Q: The target is a TfoX N-terminal domain-containing protein from Pseudomonadota.

Target sequence: MRARSEYLDWLIDELAPLGPIRARRMFGAWGLYCDEAFFAIVDDDVLYLKADDVSRAAFVAAATRPFSYAVRGKTQTMSYYTLPDAALDDTSELLRWARTAFEAALRAQATKRKS

Starting minibinder: SELIEKAKKIVERLKKFEIKDEDSLSEAIDLAYELFQLITKSPEFDEHKEEAVSLFEEGISQIKEKIKNVPNINEDDIEITLEFLQILLNLLKQ

This is the structural model for those sequences.
């Protein structure tokens, strides 16, 4: 079982103003939930934030990178983007970007409940 | 082959594995990821690609079947699990 890193513990503490945070091990990484909505992945101490059609342009404009799996020269990506460099040492920016990801997760949940 | 024999053992472990909550779902996901890494890191993968991919499909099919019957499981847990498993499968099939 992979233990939680010092970075992950710090990140959870910093994100607490967003709402109740839960971390879960998955696929060699950590998934993060706020109010039980899945909004982020932490892999190798890098935070990747959920983006959707509403928010993706903002992440791209900030020169972020998508989460990807690469094996044997082939790549698959997911719509989760790195935290912009400007937010790395700025807690208010970290929370702003994380809230953007949480809102994307809430929109995804709202879409699924509409059937 | 050593790849195929080891992959079959992991699939058999998945078939016997009980998923009843988020913790046991995480354990099953870890086992599926172990299977993925075994396959992708093997020098035998190209030679046995079709059989290795079929075994991975069988393994993830066990997880998909089992999570349907877990009461009170978080719907986001189900969706992110299925999304990750599909990403891994797509990587093997490319």
């Amino acid at each position: 079982m992979r233990a939680r890193s010092e970075y992950l513990d710090w990140l959870i503490d910093e994100l607490a103003p967003l709402g109740p945070i839960r971390a879960r091990r998955m696929f060699g990484a950590w998934g993060l939930y706020c109010d039980e909505a899945f909004f982020a992945i932490v892999d190798d101490d890098v935070l990747y934030l959920k983006a959707d059609d509403v928010s993706r342009a903002a992440f791209v404009a900030a020169a972020t990178r998508p989460f990807s799996y690469a094996v044997r020269g082939k790549t698959q990506t997911m719509s989760y983007y790195t935290l912009p460099d400007a937010a790395l040492d700025d807690t208010s920016e970290l929370l702003r970007w994380a809230r953007t990801a949480f809102e994307a997760a809430l929109r995804a949940q709202a879409t699924k409940r509409k059937s | 082959s050593e790849l195929i024999e080891k992959a079959k053992k992991i699939v058999e472990r998945l078939k016997k594995f009980e998923i009843k909550d988020e913790d046991s779902l995480s354990e099953a996901i870890d086992l599926a990821y172990e299977l993925f890494q075994l396959i992708t890191k093997s020098p035998e993968f190209d030679e046995h690609k079709e059989e290795a991919v079929s075994l991975f499909e069988e393994g993830i099919s066990q997880i998909k079947e089992k999570i349907k019957n877990v009461p009170n499981i978080n719907e986001d847990d189900i969706e992110i699990t299925l999304e990750f498993l599909q990403i891994l499968l797509n990587l093997l099939k490319q």

A: Every structure and outcome here comes from computation rather than measurement.

Q: What does the binder change Phe84→Met do?

A: Phe84, on helix 4, lies against the target's Met26, Phe27, Ile41, Phe67, Tyr69 and Met78. The change is predicted to stabilize the complex, making this candidate the running best. Methionine keeps only Phe27, Tyr69 and Met78 of those partners, so the contacts do not explain the gain.

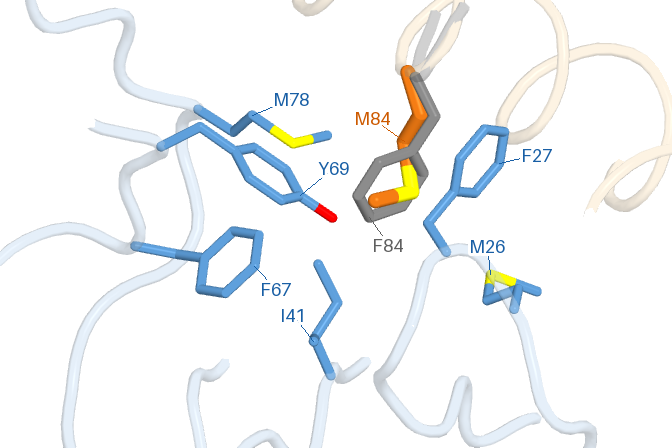
Phe84→Met, with the old side chain gray, the new one orange, and target residues including Phe27, Tyr69 and Met78 blue. The close-ups each come from a single predicted structure, whose polar contacts are dashed; the text goes by what most predictions agree on, which may be fewer bonds.

Q: What about Ser42→Ala?

A: This loop serine makes a backbone hydrogen bond to target Arg72. Predicted stability is about the same, so the running best stands. Alanine only grazes that arginine, suggesting the bond matters little.

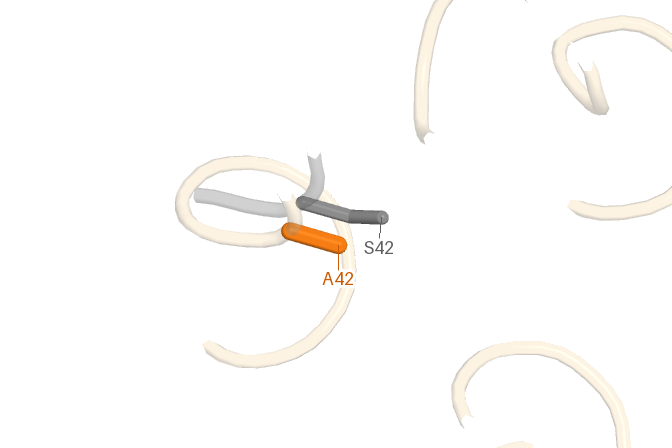
Ser42→Ala, with no target residue close enough to draw.

Q: And Glu79→Asp/Ile80→Phe/Glu83→Lys, along helix 4?

A: Glu79 forms a salt bridge with target Lys112, Ile80 touches target Met26 and Phe38, and Glu83 meets target Met78. Together the changes are predicted to destabilize the complex and are dropped. Aspartate keeps the bridge, phenylalanine reaches more of the hydrophobic surface, and lysine has no steady partner. Binder Asp77 loses its bridge to target Arg22. Crowding by the ring is possible, but no change is isolated.

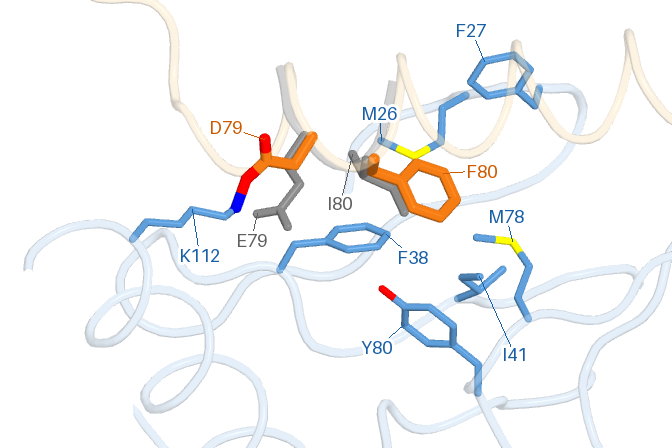
Ile80→Phe and Glu79→Asp beside target Met26, Phe38 and Lys112.

Q: How does Glu83→Arg fare alone?

A: Glu83 rests against target Met78. The candidate is predicted to leave stability much as it is and is not kept. Arginine retains that contact while approaching the like charge of target Lys50, so charge here seems unimportant.

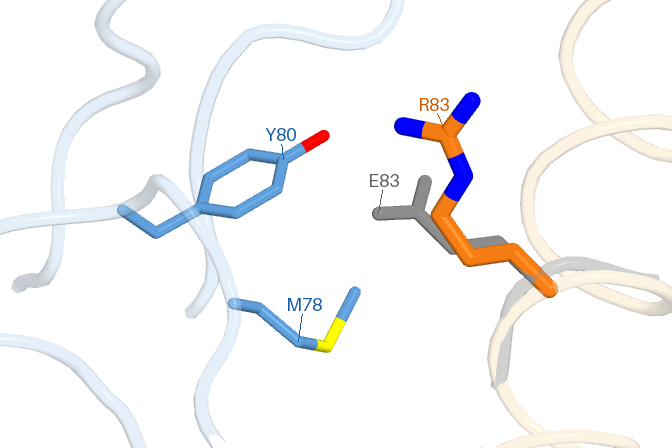
Glu83→Arg near target Met78 and Tyr80.

Q: What happens with Asp76→Tyr/Glu79→Trp/Met84→Glu?

A: On helix 4, Asp76 hydrogen-bonds to the target's Phe38 backbone and Gln109, both acids pair with target Lys112, and Met84 touches target Phe27, Tyr69 and Met78. This set is predicted to destabilize the complex greatly and is discarded. The binder cannot be placed reliably, leaving the new contacts unknown. Lost polar bonds and a charge in a hydrophobic patch are plausible causes.

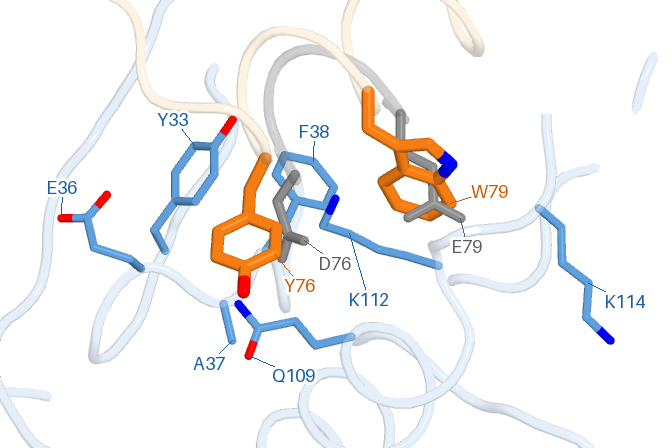
Asp76→Tyr and Glu79→Trp with target Phe38, Gln109 and Lys112.

Q: What about Leu25→Glu, on helix 2?

A: Leu25 just brushes target Arg24. Predicted stability hardly moves, and leucine stays. Glutamate forms a salt bridge with that arginine, perhaps offset by the cost of shedding water.

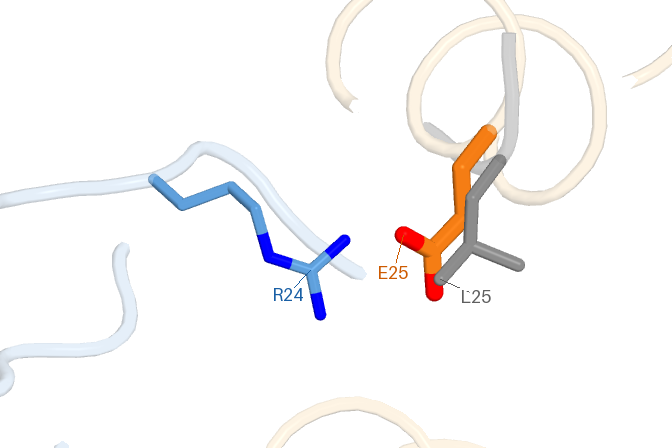
Leu25→Glu beside target Arg24.

Q: And Ile29→Gln, on the same helix?

A: Ile29 leans on target Phe27. Glutamine is predicted to stabilize the complex and joins Met84 in the running best. It retains that contact, adds target Met26 and hydrogen-bonds to target Arg24. Binder Ser26 and Asp30 gain bonds to the target backbone at Arg25 and Phe27, though some contacts elsewhere disappear. The amide probably suits this boundary between polar and hydrophobic surface.

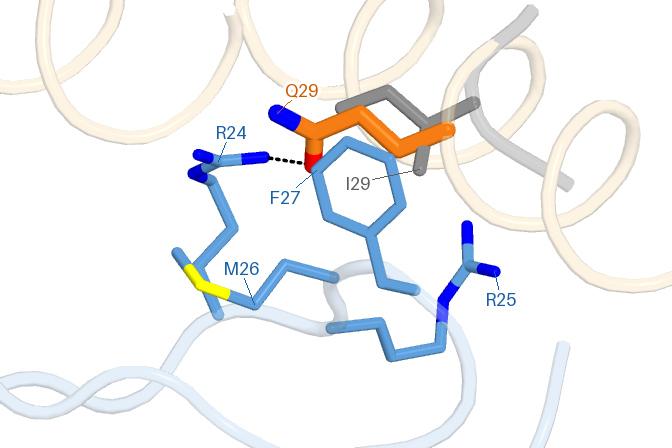
Ile29→Gln with target Arg24, Arg25, Met26 and Phe27.

Q: What does Asp30→Met/Asn74→Arg/Asp76→Tyr do?

A: Asp30, on helix 2, pairs with target Arg2 and Arg25 and bonds to the target backbone at Phe27 and Gly28. The loop residue Asn74 bonds to target Glu36's backbone, and Asp76 to target Phe38 and Gln109. The candidate is predicted to destabilize the complex severely and is dropped. Methionine and arginine scarcely reach the target, tyrosine lies against target Tyr33, and binder Gln29 loses its hydrogen bond. Removing these polar anchors together is the likely cost.

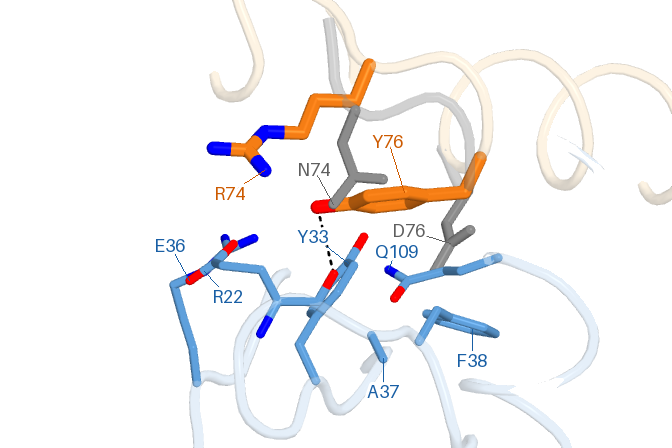
Asp76→Tyr and Asn74→Arg near target Tyr33, Glu36, Phe38 and Gln109.

Q: How about Met84→Phe/Ile87→Val/Leu91→Ala?

A: Along helix 4, Met84 touches target Phe27, Phe67, Tyr69 and Met78; Ile87 meets target Gln76 and Met78; and Leu91 meets target Tyr69, Val71, Thr75 and Gln76. Predicted to stabilize the complex, the trio enters the running best. Phenylalanine regains target Met26 and Ile41, valine adds target Tyr69, and alanine keeps only target Gln76. Smaller neighbors may let the helix settle around the ring, but no single change can be credited.

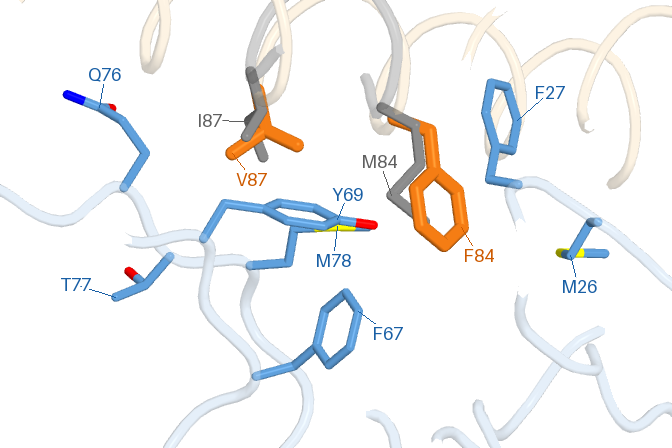
Met84→Phe and Ile87→Val with target Phe27, Tyr69, Gln76 and Met78.

Q: And Gln29→Val/Asp77→Ile/Ile80→Phe?

A: Gln29 bonds to target Arg24, while Asp77, on helix 4, pairs with that arginine and bonds to target Tyr33. Ile80 touches target Met26, Phe38 and Tyr80. These changes are predicted to destabilize the complex sharply, so none is kept. Isoleucine and phenylalanine add hydrophobic contacts and valine retains target Phe27, but those polar bonds vanish. Target Arg24 pairs with binder Glu22 and Asp23 instead, which may compensate poorly.

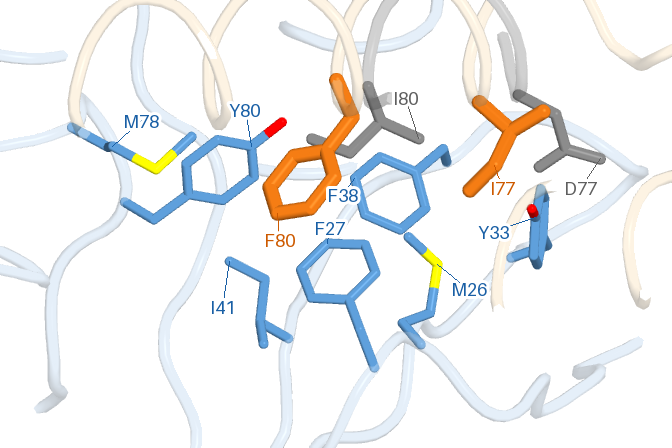
Ile80→Phe and Asp77→Ile beside target Met26, Tyr33 and Phe38.

Q: What does Gln94→Glu do at the binder's C-terminus?

A: Gln94 hydrogen-bonds to the target's Lys74 backbone and Gln76. The change is predicted to be about neutral and is set aside. Glutamate touches only the lysine and loses the bonds, which suggests they contribute little.

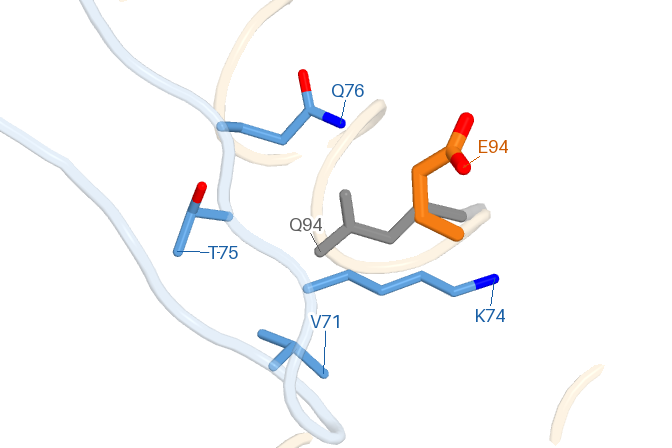
Gln94→Glu near target Lys74 and Gln76.

Q: And Gln94→Met?

A: It replaces the same glutamine, bonded to target Lys74 and Gln76. Predicted stability is again similar, and glutamine stays. Methionine lies along target Lys74, Thr75 and Gln76, so nonpolar contact apparently serves as well.

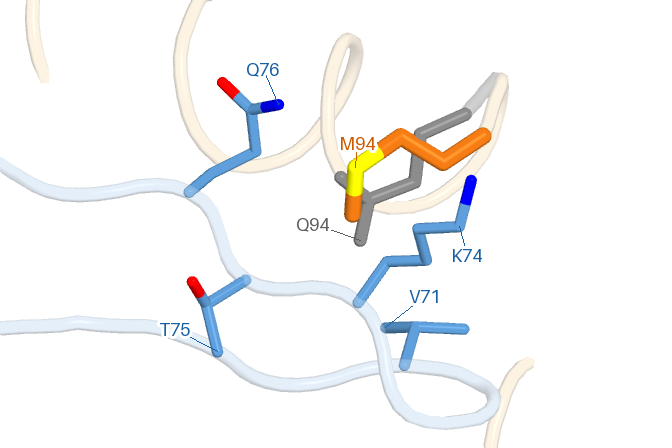
Gln94→Met with target Lys74, Thr75 and Gln76.

Q: What about Phe84→Trp?

A: Phe84 occupies the hydrophobic patch around target Phe27, Tyr69 and Met78. Tryptophan is predicted neither to stabilize nor to destabilize the complex appreciably and is not adopted. It adds target Ala29 and a hydrogen bond to target Tyr69. However, binder Ile80 loses target Met26 and binder Val87 loses target Gln76, possibly cancelling the gain.

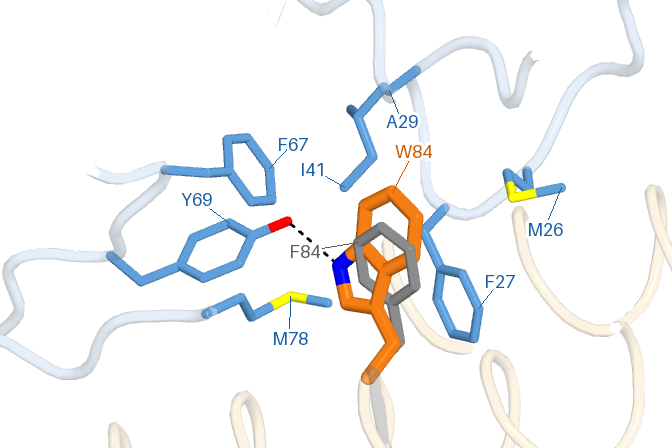
Phe84→Trp among target Phe27, Ala29, Tyr69 and Met78.

Q: How does Glu22→Trp/Gln29→Leu/Glu79→Trp fare?

A: Glu22, on helix 2, pairs with target Arg22, Gln29 bonds to target Arg24, and Glu79 pairs with target Lys112. The combination is predicted to destabilize the complex greatly and is rejected. Trp22 touches target Arg24 and Met26, Leu29 target Phe27, and Trp79 target Gln109 and Lys112. Their bulk probably cannot replace the lost polar pairings.

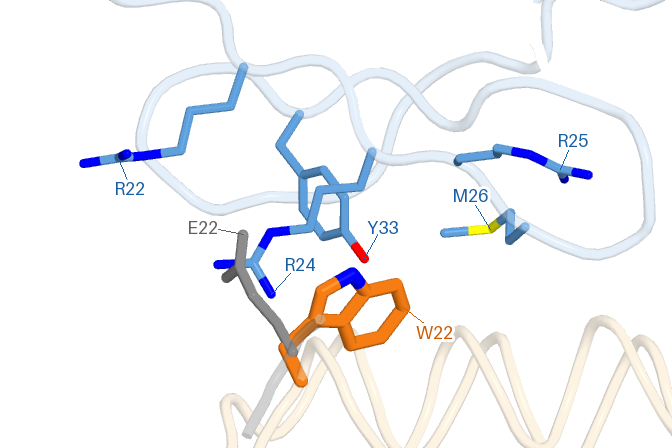
Glu22→Trp beside target Arg22, Arg24 and Met26.

Q: What happens with Gln94→Asp?

A: Gln94 holds its bonds to target Lys74 and Gln76. With predicted stability essentially unchanged, the running best stands. Aspartate still touches the lysine and bonds to the target glutamine, consistent with a tolerant terminus.

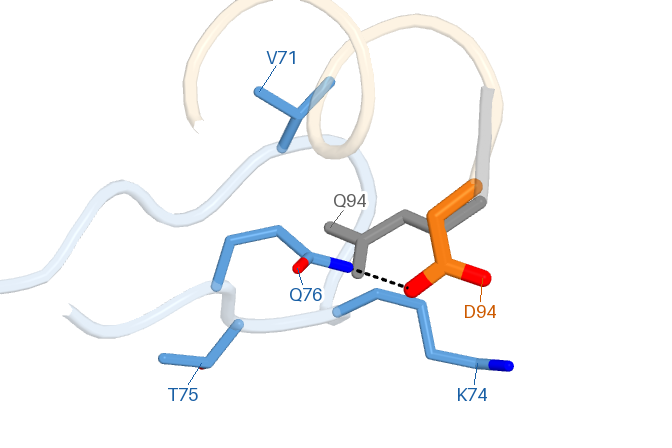
Gln94→Asp near target Lys74 and Gln76.

Q: And Lys16→Asn/Asp30→Glu/Phe84→Met?

A: Lys16, on helix 1, has no lasting target contact, Asp30 pairs with target Arg2 and Arg25, and Phe84 fills the hydrophobic patch. The complex is predicted to be about equally stable, so the candidate is not kept. Asparagine also lacks a partner. Glutamate loses target Arg25 but retains target Arg2 and the backbone bonds, adding one at target Met26. Methionine gives up target Met26 and Ile41. Preserving each contact's chemical character may be enough.

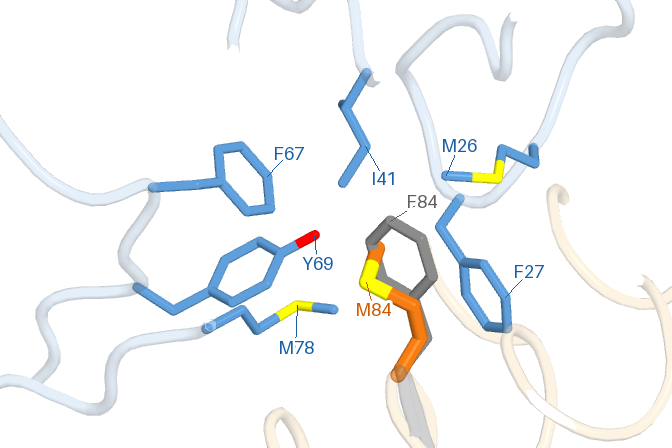
Phe84→Met with target Phe27, Phe67, Tyr69 and Met78.

Q: Which design is best overall?

A: The one carrying Ile29→Gln/Ile87→Val/Leu91→Ala, with Phe84 restored. These changes are predicted to stabilize the complex greatly relative to the start, and the modelled interface is confident.

Final sequence: SELIEKAKKIVERLKKFEIKDEDSLSEAQDLAYELFQLITKSPEFDEHKEEAVSLFEEGISQIKEKIKNVPNINEDDIEITLEFLQVLLNALKQ

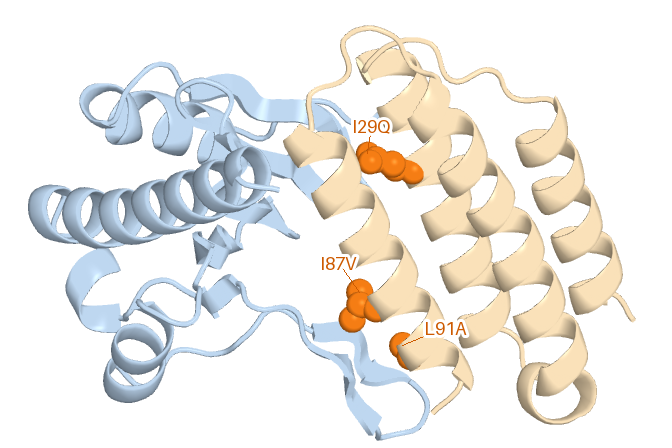
The whole final complex, target pale blue and binder pale orange, with side chains that differ from the start as orange spheres.

Q: What does this target want from a binder?

A: The predictions favor a hydrophobic center with polar edges, carried mainly by helices 2 and 4. Binder Tyr33, Ile80, Phe84 and Leu88 cover the surface around target Met26, Phe27 and Tyr69. Binder position 84 accepts phenylalanine, methionine or tryptophan, and small side chains at 87 and 91 are favored together with phenylalanine there.

At the edges, the predictions favor binder Gln29 facing target Arg24, and acids at binder positions 22, 30, 76, 77 and 79 to meet the target's basic side chains and exposed backbone. Binder positions 25, 42, 83 and 94 tolerate the single changes tried.

They disfavor replacing several polar anchors with hydrophobic residues, even when contacts are added. Phenylalanine at binder position 80 and glutamate at 84 are also suspect, although each appears only alongside other changes.